# Side-chain swaps in a minibinder against a Phytophthora ubiquitin-like protease domain

The binder covers a largely helical surface of its target, a ubiquitin-like protease family profile domain-containing protein from Phytophthora. On this surface, a patch of leucines and isoleucines lies beside a helix that displays cysteine, tyrosine and several basic side chains. All structures and binding effects described here are predictions, and none has been measured.

Target sequence, which may be one domain of the protein: MQTQVLDLTAKECITDEVMRTVMLKKFGPDPNIVIFDASALGVVVDGSVGADTASILRAMRGLSTEIVLFPVNCNNTDWRSIMINLAKGKVSIYDCSSSSYLLGVRAVAQTLIPLLPSTVEMSLRVQTYESGLGVHTDSYNCGIYVLIAFKIFCGAEPLGHLDKKTLQCLRYRYLRMCLQD

Starting minibinder, 92 residues: MTIYEKVVEELNKAIPNAKSKKKKDILDMALQVFKFDEMDDEDEDISEEEIEEFFDDFAEIYLSEDEEVSEEDIEEFEKAKESLKKVIKKLR

Backbone model:
Amino acid sequence: MQTQVLDLTAKECITDEVMRTVMLKKFGPDPNIVIFDASALGVVVDGSVGADTASILRAMRGLSTEIVLFPVNCNNTDWRSIMINLAKGKVSIYDCSSSSYLLGVRAVAQTLIPLLPSTVEMSLRVQTYESGLGVHTDSYNCGIYVLIAFKIFCGAEPLGHLDKKTLQCLRYRYLRMCLQD
Amino acid sequence: MTIYEKVVEELNKAIPNAKSKKKKDILDMALQVFKFDEMDDEDEDISEEEIEEFFDDFAEIYLSEDEEVSEEDIEEFEKAKESLKKVIKKLR
């Protein structure tokens, strides 16, 4: 239960708790989508990974066609993601800023491949995901870009290049979801 | 016709009739966010309260993030909101 004040208009990076809550509410109801908490991978520092391998393997057991979503916390301040389409054997990495963090995220994605169900491993390659959202230029919305990219990866119609007002509206609505319980 | 389709239709009607560029931009943003936010939910039962919440959230962002909004802009936005609520009420 979250009782602290969440400022819906604050210009600050979203927390792990906000990311987890929004992902559970947006994607949790869909049985074809498997979501992971950011803690499953730990904090990515210079490509280092503290992955909870046993938990990931357990969650992967029996999967074959699902979409798997990993939010990736880089240096405790930046959000990126790994998105896996098991049906197509596609592992995608996403960085809304096209930053050097992508190298570390790619390294993490490579460590996940042997954890995937054996029935899909032959065709998996790590690809950079092109969301069509444009390049993120502020310092605090990377997590919102990740959430939007997740939704598009899961089949939502692409929004195209995000303008600032549309981005802030989506941010406001996602943050408000965390206050609704 | 679903509630989702009616909301999209009403917003599409309102956008070209907006009297200022700012009103048009607000309505266009509302349409894009609505389509993105609602298309993935599979939930066909959109309540009047959900529509009001959506427009109130959108108005809040506009007022807090952008230039001053005229009284005319607010009036046009409220008209669109009330029209959509009436449509939803009729579909129930």

Binder helix 2 presents Met29, Val33, Phe36 and Asp37 to the target, and the following loop adds Met39. Binder helix 3 runs along target Gln168, Cys169, Tyr172, Arg173 and Arg176. Each mutant is made from, and compared with, the template, meaning the best design so far.

## Helices 2 and 3 around target Arg173

The swap p.Asp37Leu is computed to be strongly unfavorable. In the template, binder Asp37 forms salt bridges with target Lys26 and Arg173, and its backbone hydrogen-bonds to target Lys151. The mutant has no reliable bound position. Leucine is similar in size but uncharged, so the missing carboxylate is a likely cause.

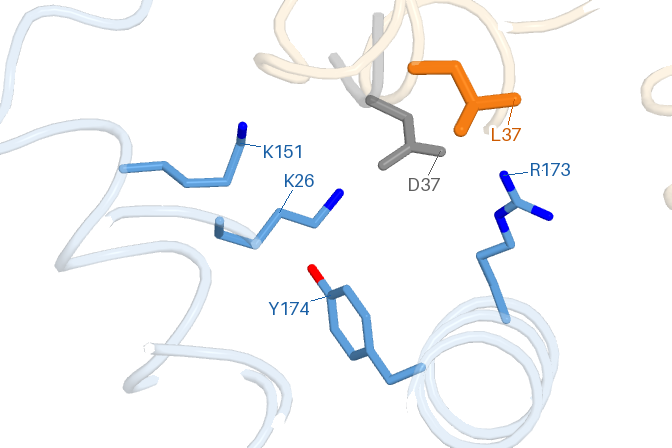
The p.Asp37Leu site, with the old side chain in gray, the new one in orange, and target Lys26, Lys151, Arg173 and Tyr174 in blue. Throughout, dashed lines are the polar contacts of just the one model drawn; some don't hold up in repeat predictions, and the text doesn't count them.

The mutant p.Val33Tyr + p.Asp40Gln is expected to reduce affinity greatly. Binder Val33 rests against target Cys169 and Leu170, while Asp40, in the binder loop, only grazes target Lys151 and Ala156. No dependable complex emerges for the mutant. A tyrosine ring may be too large for the space valine fills, although the effects of the two swaps cannot be separated.

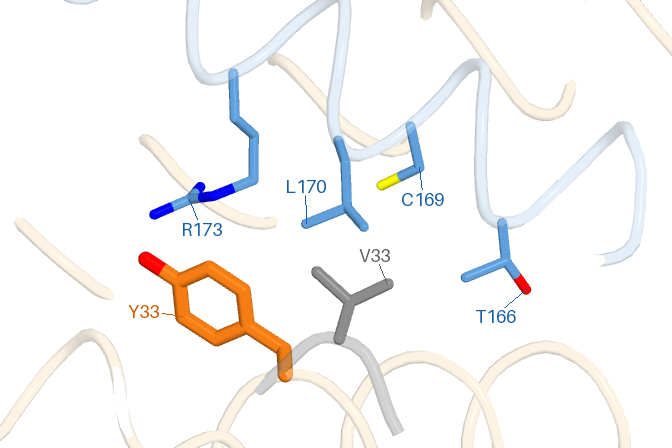
The swap p.Val33Tyr, laid onto the template's pose, near target Thr166, Cys169, Leu170 and Arg173.

Combining p.Phe54Glu + p.Asp66Gln is predicted to be harmful. Phe54, on binder helix 3, lies against target Arg173, whereas binder loop residue Asp66 has no lasting partner. Glutamate could in principle pair with the arginine, but the mutant's placement is uncertain. Loss of the ring's broad packing surface may contribute.

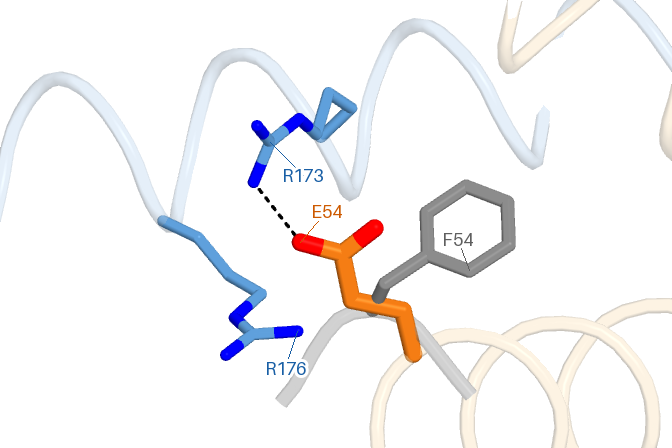
The swap p.Phe54Glu beside target Arg173 and Arg176.

Also on helix 3, p.Phe54Met + p.Asp57Lys is computed to be unfavorable. Binder Asp57 touches target Tyr172 and forms salt bridges with target Arg173 and Arg176. The mutant cannot be positioned with confidence. Lysine would bring positive charge toward both arginines, which suggests repulsion, but the binder also loses the Phe54 ring.

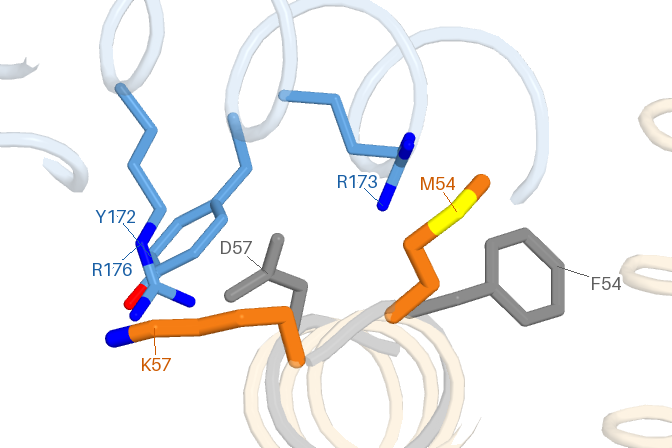
The swaps p.Phe54Met + p.Asp57Lys, overlaid on the template's pose, with target Tyr172, Arg173 and Arg176.

## The helix ends and adjoining loops

In the loop after helix 3, p.Glu65Gly is predicted to be harmless, with no appreciable gain, and the template stays as it is. Binder Glu65 only brushes target Gln168, and glycine makes a similarly faint contact with target Lys165. The glutamate appears to contribute little here.

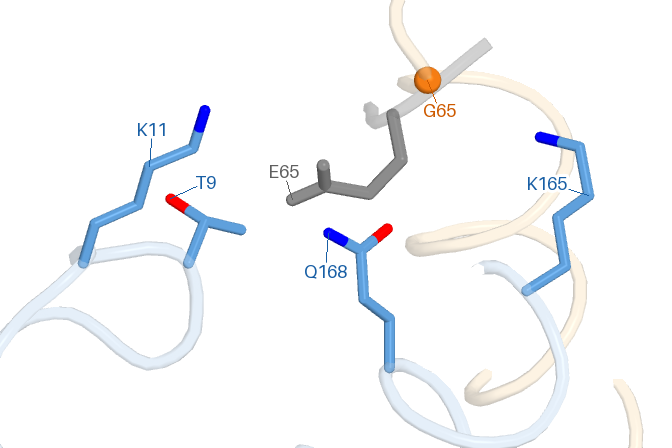
The swap p.Glu65Gly with target Thr9, Lys11, Lys165 and Gln168.

In the loop after helix 2, p.Met39Glu is expected to reduce affinity sharply. Binder Met39 leans on target Glu157, and the mutant finds no convincing bound arrangement. Replacing a flexible nonpolar side chain with a carboxylate next to an acidic residue plausibly costs packing and adds repulsion.

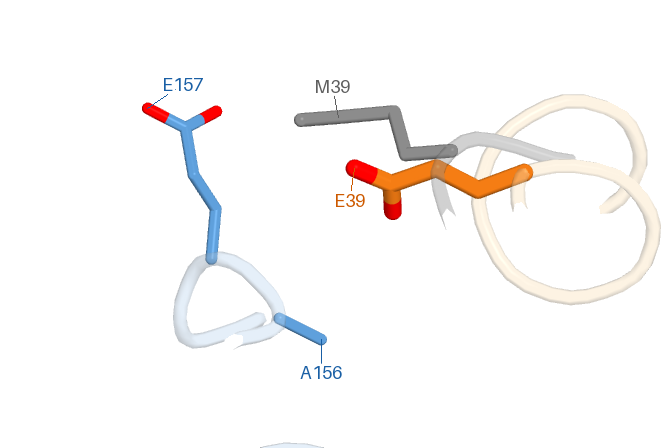
The swap p.Met39Glu next to target Ala156 and Glu157.

At the end of helix 2, p.Glu38Phe is computed to be strongly favorable, and this mutant becomes the template. Both side chains merely skim target Arg173, so direct contact does not explain the gain. Nearby, binder Phe36 shifts its packing from target Lys151 and Ile152 to target Leu162 and Thr166, and binder Asp37 gains contact with target Leu170. The swap may act indirectly, by changing how helix 2 is seated.

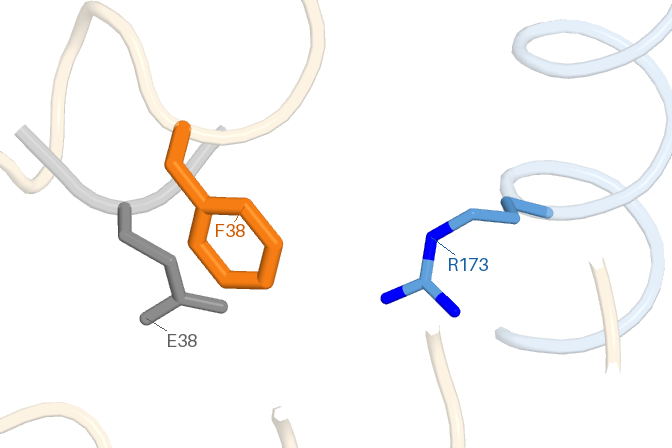
The swap p.Glu38Phe and target Arg173.

On this template, p.Asp37Thr + p.Glu65Leu is predicted to be very harmful. Binder Asp37 contacts target Leu170 and pairs with target Arg173, while binder Glu65 has no persistent contact. The mutant yields no trustworthy complex. Threonine cannot form a salt bridge, and position 65 tolerates glycine in the starting design, so position 37 is the likelier source of the loss.

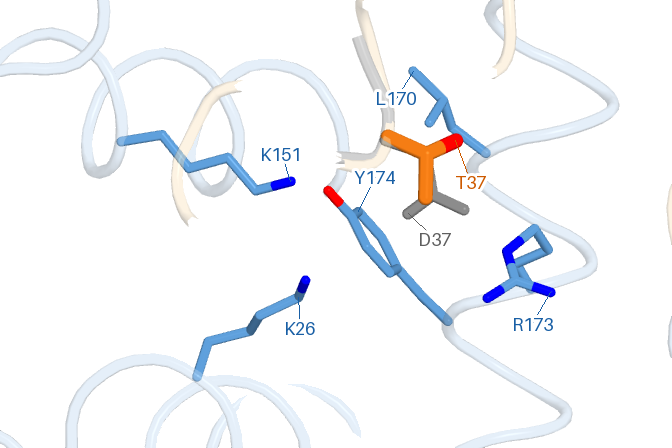
The swap p.Asp37Thr, placed on the template's pose, among target Lys26, Lys151, Leu170 and Arg173.

The pair p.Ile61Ser + p.Glu65Asp is expected to enhance affinity, and both swaps join Phe38 in the template. On binder helix 3, Ser61 keeps the contacts that isoleucine makes with target Cys169 and Tyr172 and adds a backbone hydrogen bond to target Gln168. Binder Asp65, unlike the unengaged glutamate, touches that glutamine and forms a salt bridge with target Lys165.

Their neighbors engage too: binder Ser64 meets target Thr9, and binder Asp66 and Glu67 pair with target Lys11 and Lys164, respectively. Smaller side chains may let this acidic segment approach the lysines, though neither swap can be credited alone.

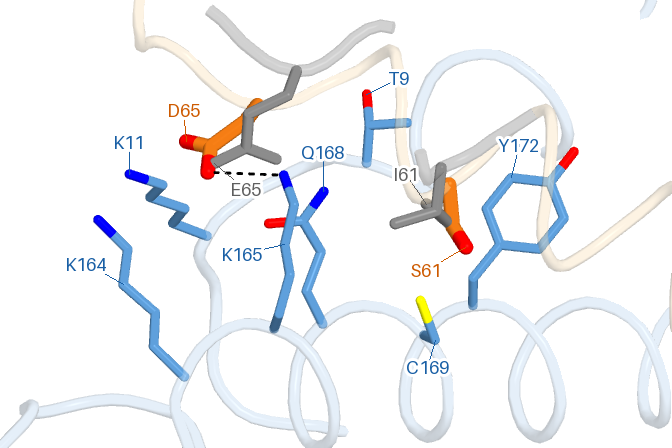
The swaps p.Ile61Ser + p.Glu65Asp with target Thr9, Lys11, Lys164, Lys165, Gln168, Cys169 and Tyr172.

## The hydrophobic patch and its rim

The helix 2 swap p.Phe36Ile is computed to be highly unfavorable. Binder Phe36 nestles among target Ile148, Leu159, Leu162, Thr166 and Leu170. Isoleucine preserves the backbone hydrogen bond to target Lys151 but no longer reaches Leu162 or Thr166. Binder Asp37 gains a salt bridge with target Lys26 while losing its contact with target Leu170 and its backbone bond to Lys151. Hydrophobicity alone seems insufficient without the ring's size and shape.

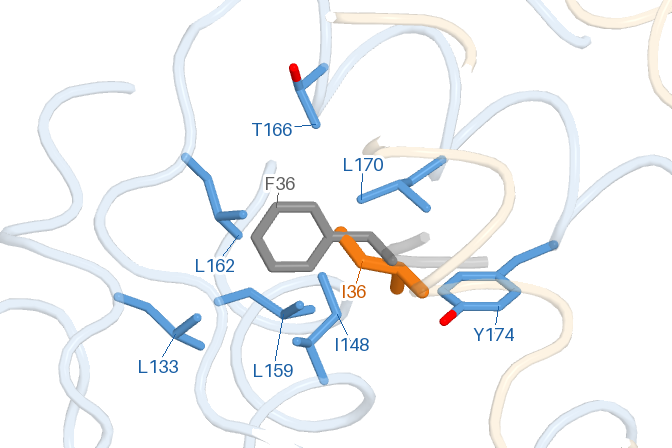
The swap p.Phe36Ile amid target Ile148, Leu159, Leu162, Thr166 and Leu170.

With p.Phe36Met + p.Ser61Ile, affinity is expected to be greatly reduced. Binder Met36 touches target Ile148, Lys151, Leu159 and Leu170 but also misses Leu162 and Thr166. Restored binder Ile61 lies against target Gln168 without the backbone hydrogen bond. A flexible chain may be a poor substitute for the ring, although either swap could contribute.

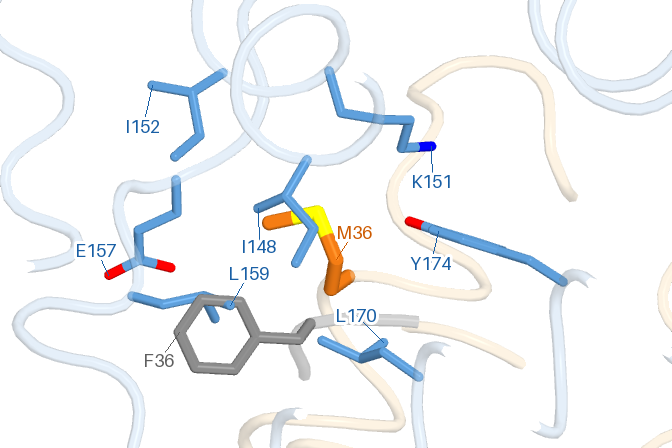
The swap p.Phe36Met with target Ile148, Lys151, Ile152, Leu159 and Leu170.

The mutant p.Met39Glu + p.Ser61Ile is predicted to be severely harmful. In this template, binder Met39 covers target Lys151, Ile152, Ala156 and Leu159. Glutamate retains the Ala156 contact and hydrogen-bonds to the backbone of target Glu157, but gives up the rest. Binder position 61 again loses its bond to target Gln168, and binder Phe36 slips away from target Leu162 and Thr166. Together with the single p.Met39Glu swap, this suggests that the rim suits a nonpolar side chain better than an acid.

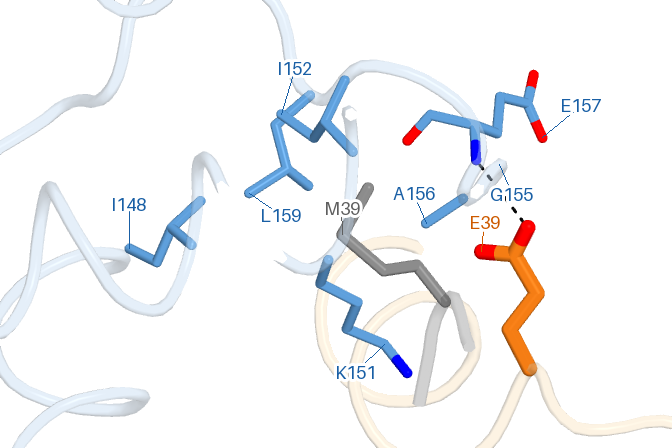
The swap p.Met39Glu near target Lys151, Ile152, Ala156, Glu157 and Leu159.

## The basic residues flanking the patch

Near the end of helix 3, p.Tyr62Glu + p.Asp65Glu is computed to be strongly unfavorable. Binder Tyr62 lies along target Lys165 and hydrogen-bonds to it through the backbone, while binder Asp65 pairs with the same lysine. The mutant's binding position is unresolved. Extra negative charge apparently cannot replace the ring's packing, the shorter acid's geometry, or both.

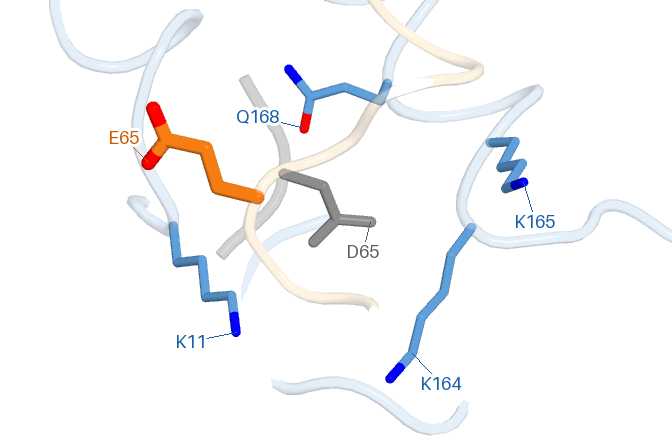
The swap p.Asp65Glu with target Lys11, Lys164, Lys165 and Gln168.

On helix 2, p.Asp37Ile is expected to reduce affinity by a wide margin. Binder Ile37 still touches target Leu170 and Arg173 and keeps the backbone bond to target Lys151. It lacks the salt bridge to Arg173 and the backbone bond to target Lys26, and binder Phe36 withdraws from target Leu162 and Thr166. Binder Glu53 now pairs with the arginine, seemingly without making up for the lost charge at position 37.

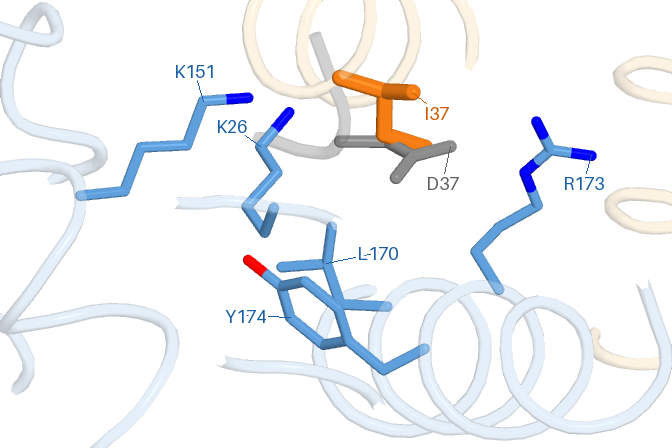
The swap p.Asp37Ile among target Lys26, Lys151, Leu170, Arg173 and Tyr174.

The combination p.Asp37Phe + p.Asp65Glu is predicted to be very harmful. Binder Phe37 contacts target Leu170, Arg173 and Tyr174 but cannot form a salt bridge. Binder Glu65, despite keeping its charge, loses hold of target Lys165 and Gln168. Both swaps may matter, and the outcome fits the pattern of the other uncharged replacements at position 37.

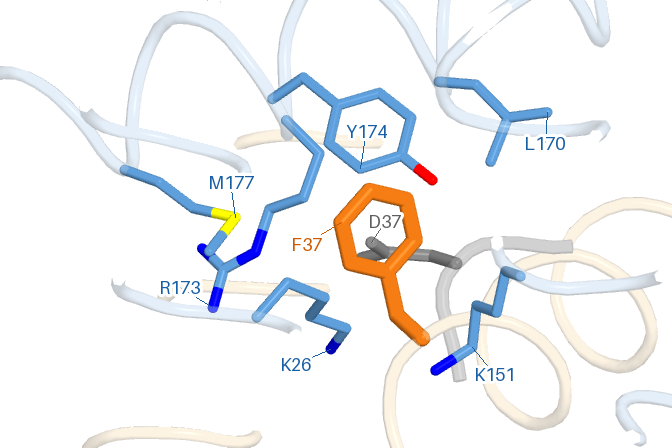
The swap p.Asp37Phe with target Lys26, Leu170, Arg173, Tyr174 and Met177.

## The surface around target Leu162 and Lys165

On helix 2, p.Met29Asp is predicted to be helpful and is carried into the template. Binder Met29 rests on target Lys165, whereas aspartate gives up that contact and sits near the like-charged target Asp163, so local contacts do not explain the gain. Elsewhere, binder Tyr62 adds a backbone hydrogen bond to target Gln168. Binder Asp66 leaves target Lys11 and replaces binder Asp65 as the partner of target Lys165, while binder Glu67 loses its bridge to target Lys164. The benefit may lie in this rearrangement.

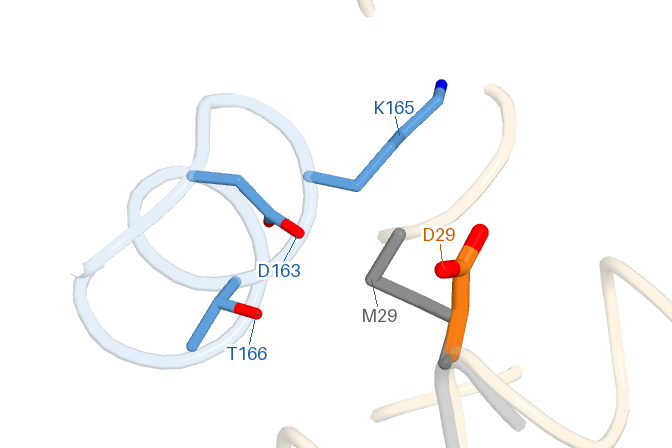
The swap p.Met29Asp beside target Asp163, Lys165 and Thr166.

The mutant p.Phe36Leu + p.Glu53Trp is computed to be unfavorable. Binder Leu36 keeps much of the ring's packing, including target Leu162, but loses target Leu133 and Thr166. On binder helix 3, Glu53 forms a salt bridge with target Arg176 and a hydrogen bond with target Gln180, whereas tryptophan makes only glancing contact with target Arg173 and Gln180. Reduced packing and lost polar bonds are both plausible costs.

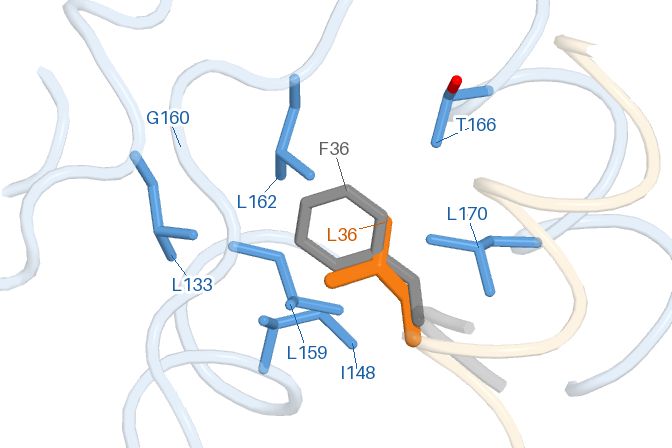
The swap p.Phe36Leu amid target Leu133, Ile148, Leu159, Leu162, Thr166 and Leu170.

The loop swap p.Asp66Tyr is expected to reduce affinity substantially. Binder Asp66 pairs with target Lys165, and tyrosine finds no stable partner. Binder Gln32 gains hydrogen bonds to target Thr166 and the backbone of target Leu159, but binder Phe36 loses target Leu162 and Thr166, and binder Asp37 loses its backbone bond to target Lys151. The loop's salt bridge may therefore help seat the wider interface.

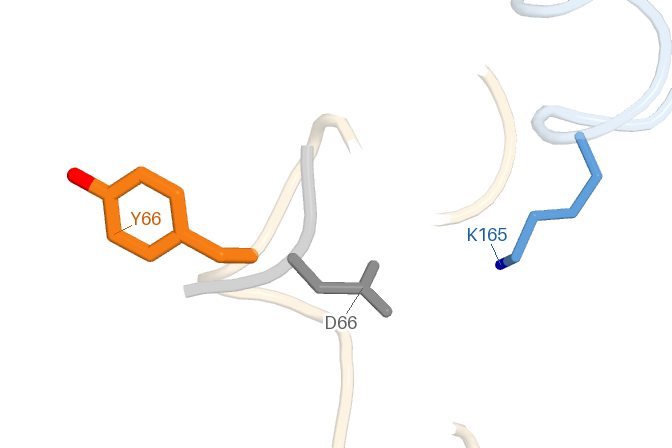
The swap p.Asp66Tyr and target Lys165.

## The whole interface

The best design carries p.Met29Asp + p.Glu38Phe + p.Ile61Ser + p.Glu65Asp. Together these swaps are computed to be strongly favorable relative to the start, and the interface is modelled with confidence.

Its sequence is: MTIYEKVVEELNKAIPNAKSKKKKDILDDALQVFKFDFMDDEDEDISEEEIEEFFDDFAESYLSDDEEVSEEDIEEFEKAKESLKKVIKKLR

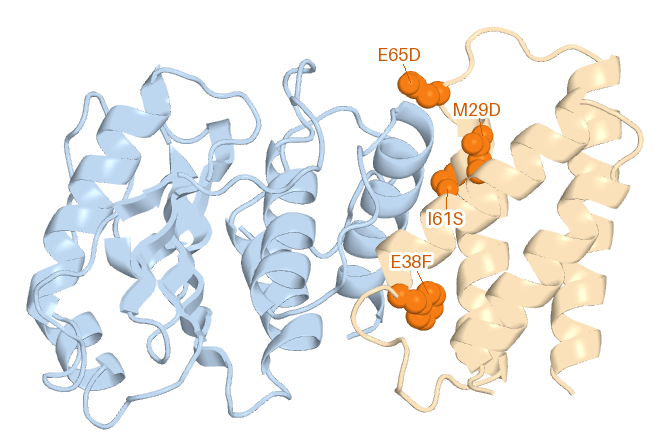
The final complex, with the target in pale blue, the binder in pale orange, and side chains that differ from the start as orange spheres.

The predictions favor a binder with nonpolar anchors flanked by well-placed acids. On binder helix 2 and its loop, they favor phenylalanine at 36 to fill the hydrophobic patch, methionine at 39 along its rim, and aspartate at 37 against target Arg173. After helix 3, they favor aspartate at 66 facing target Lys165, and binder Ser61 and Asp65 as a pair. Binder Phe38 and Asp29 are also preferred, apparently for indirect reasons.

Support for keeping the binder's compact Val33, aromatic Phe54 and Tyr62, and acidic Glu53 and Asp57 is less direct, because it comes from double mutants. The changes most clearly disfavored are an aliphatic replacement for the ring at 36, an uncharged residue at 37, glutamate at 39, and tyrosine in place of the acid at 66.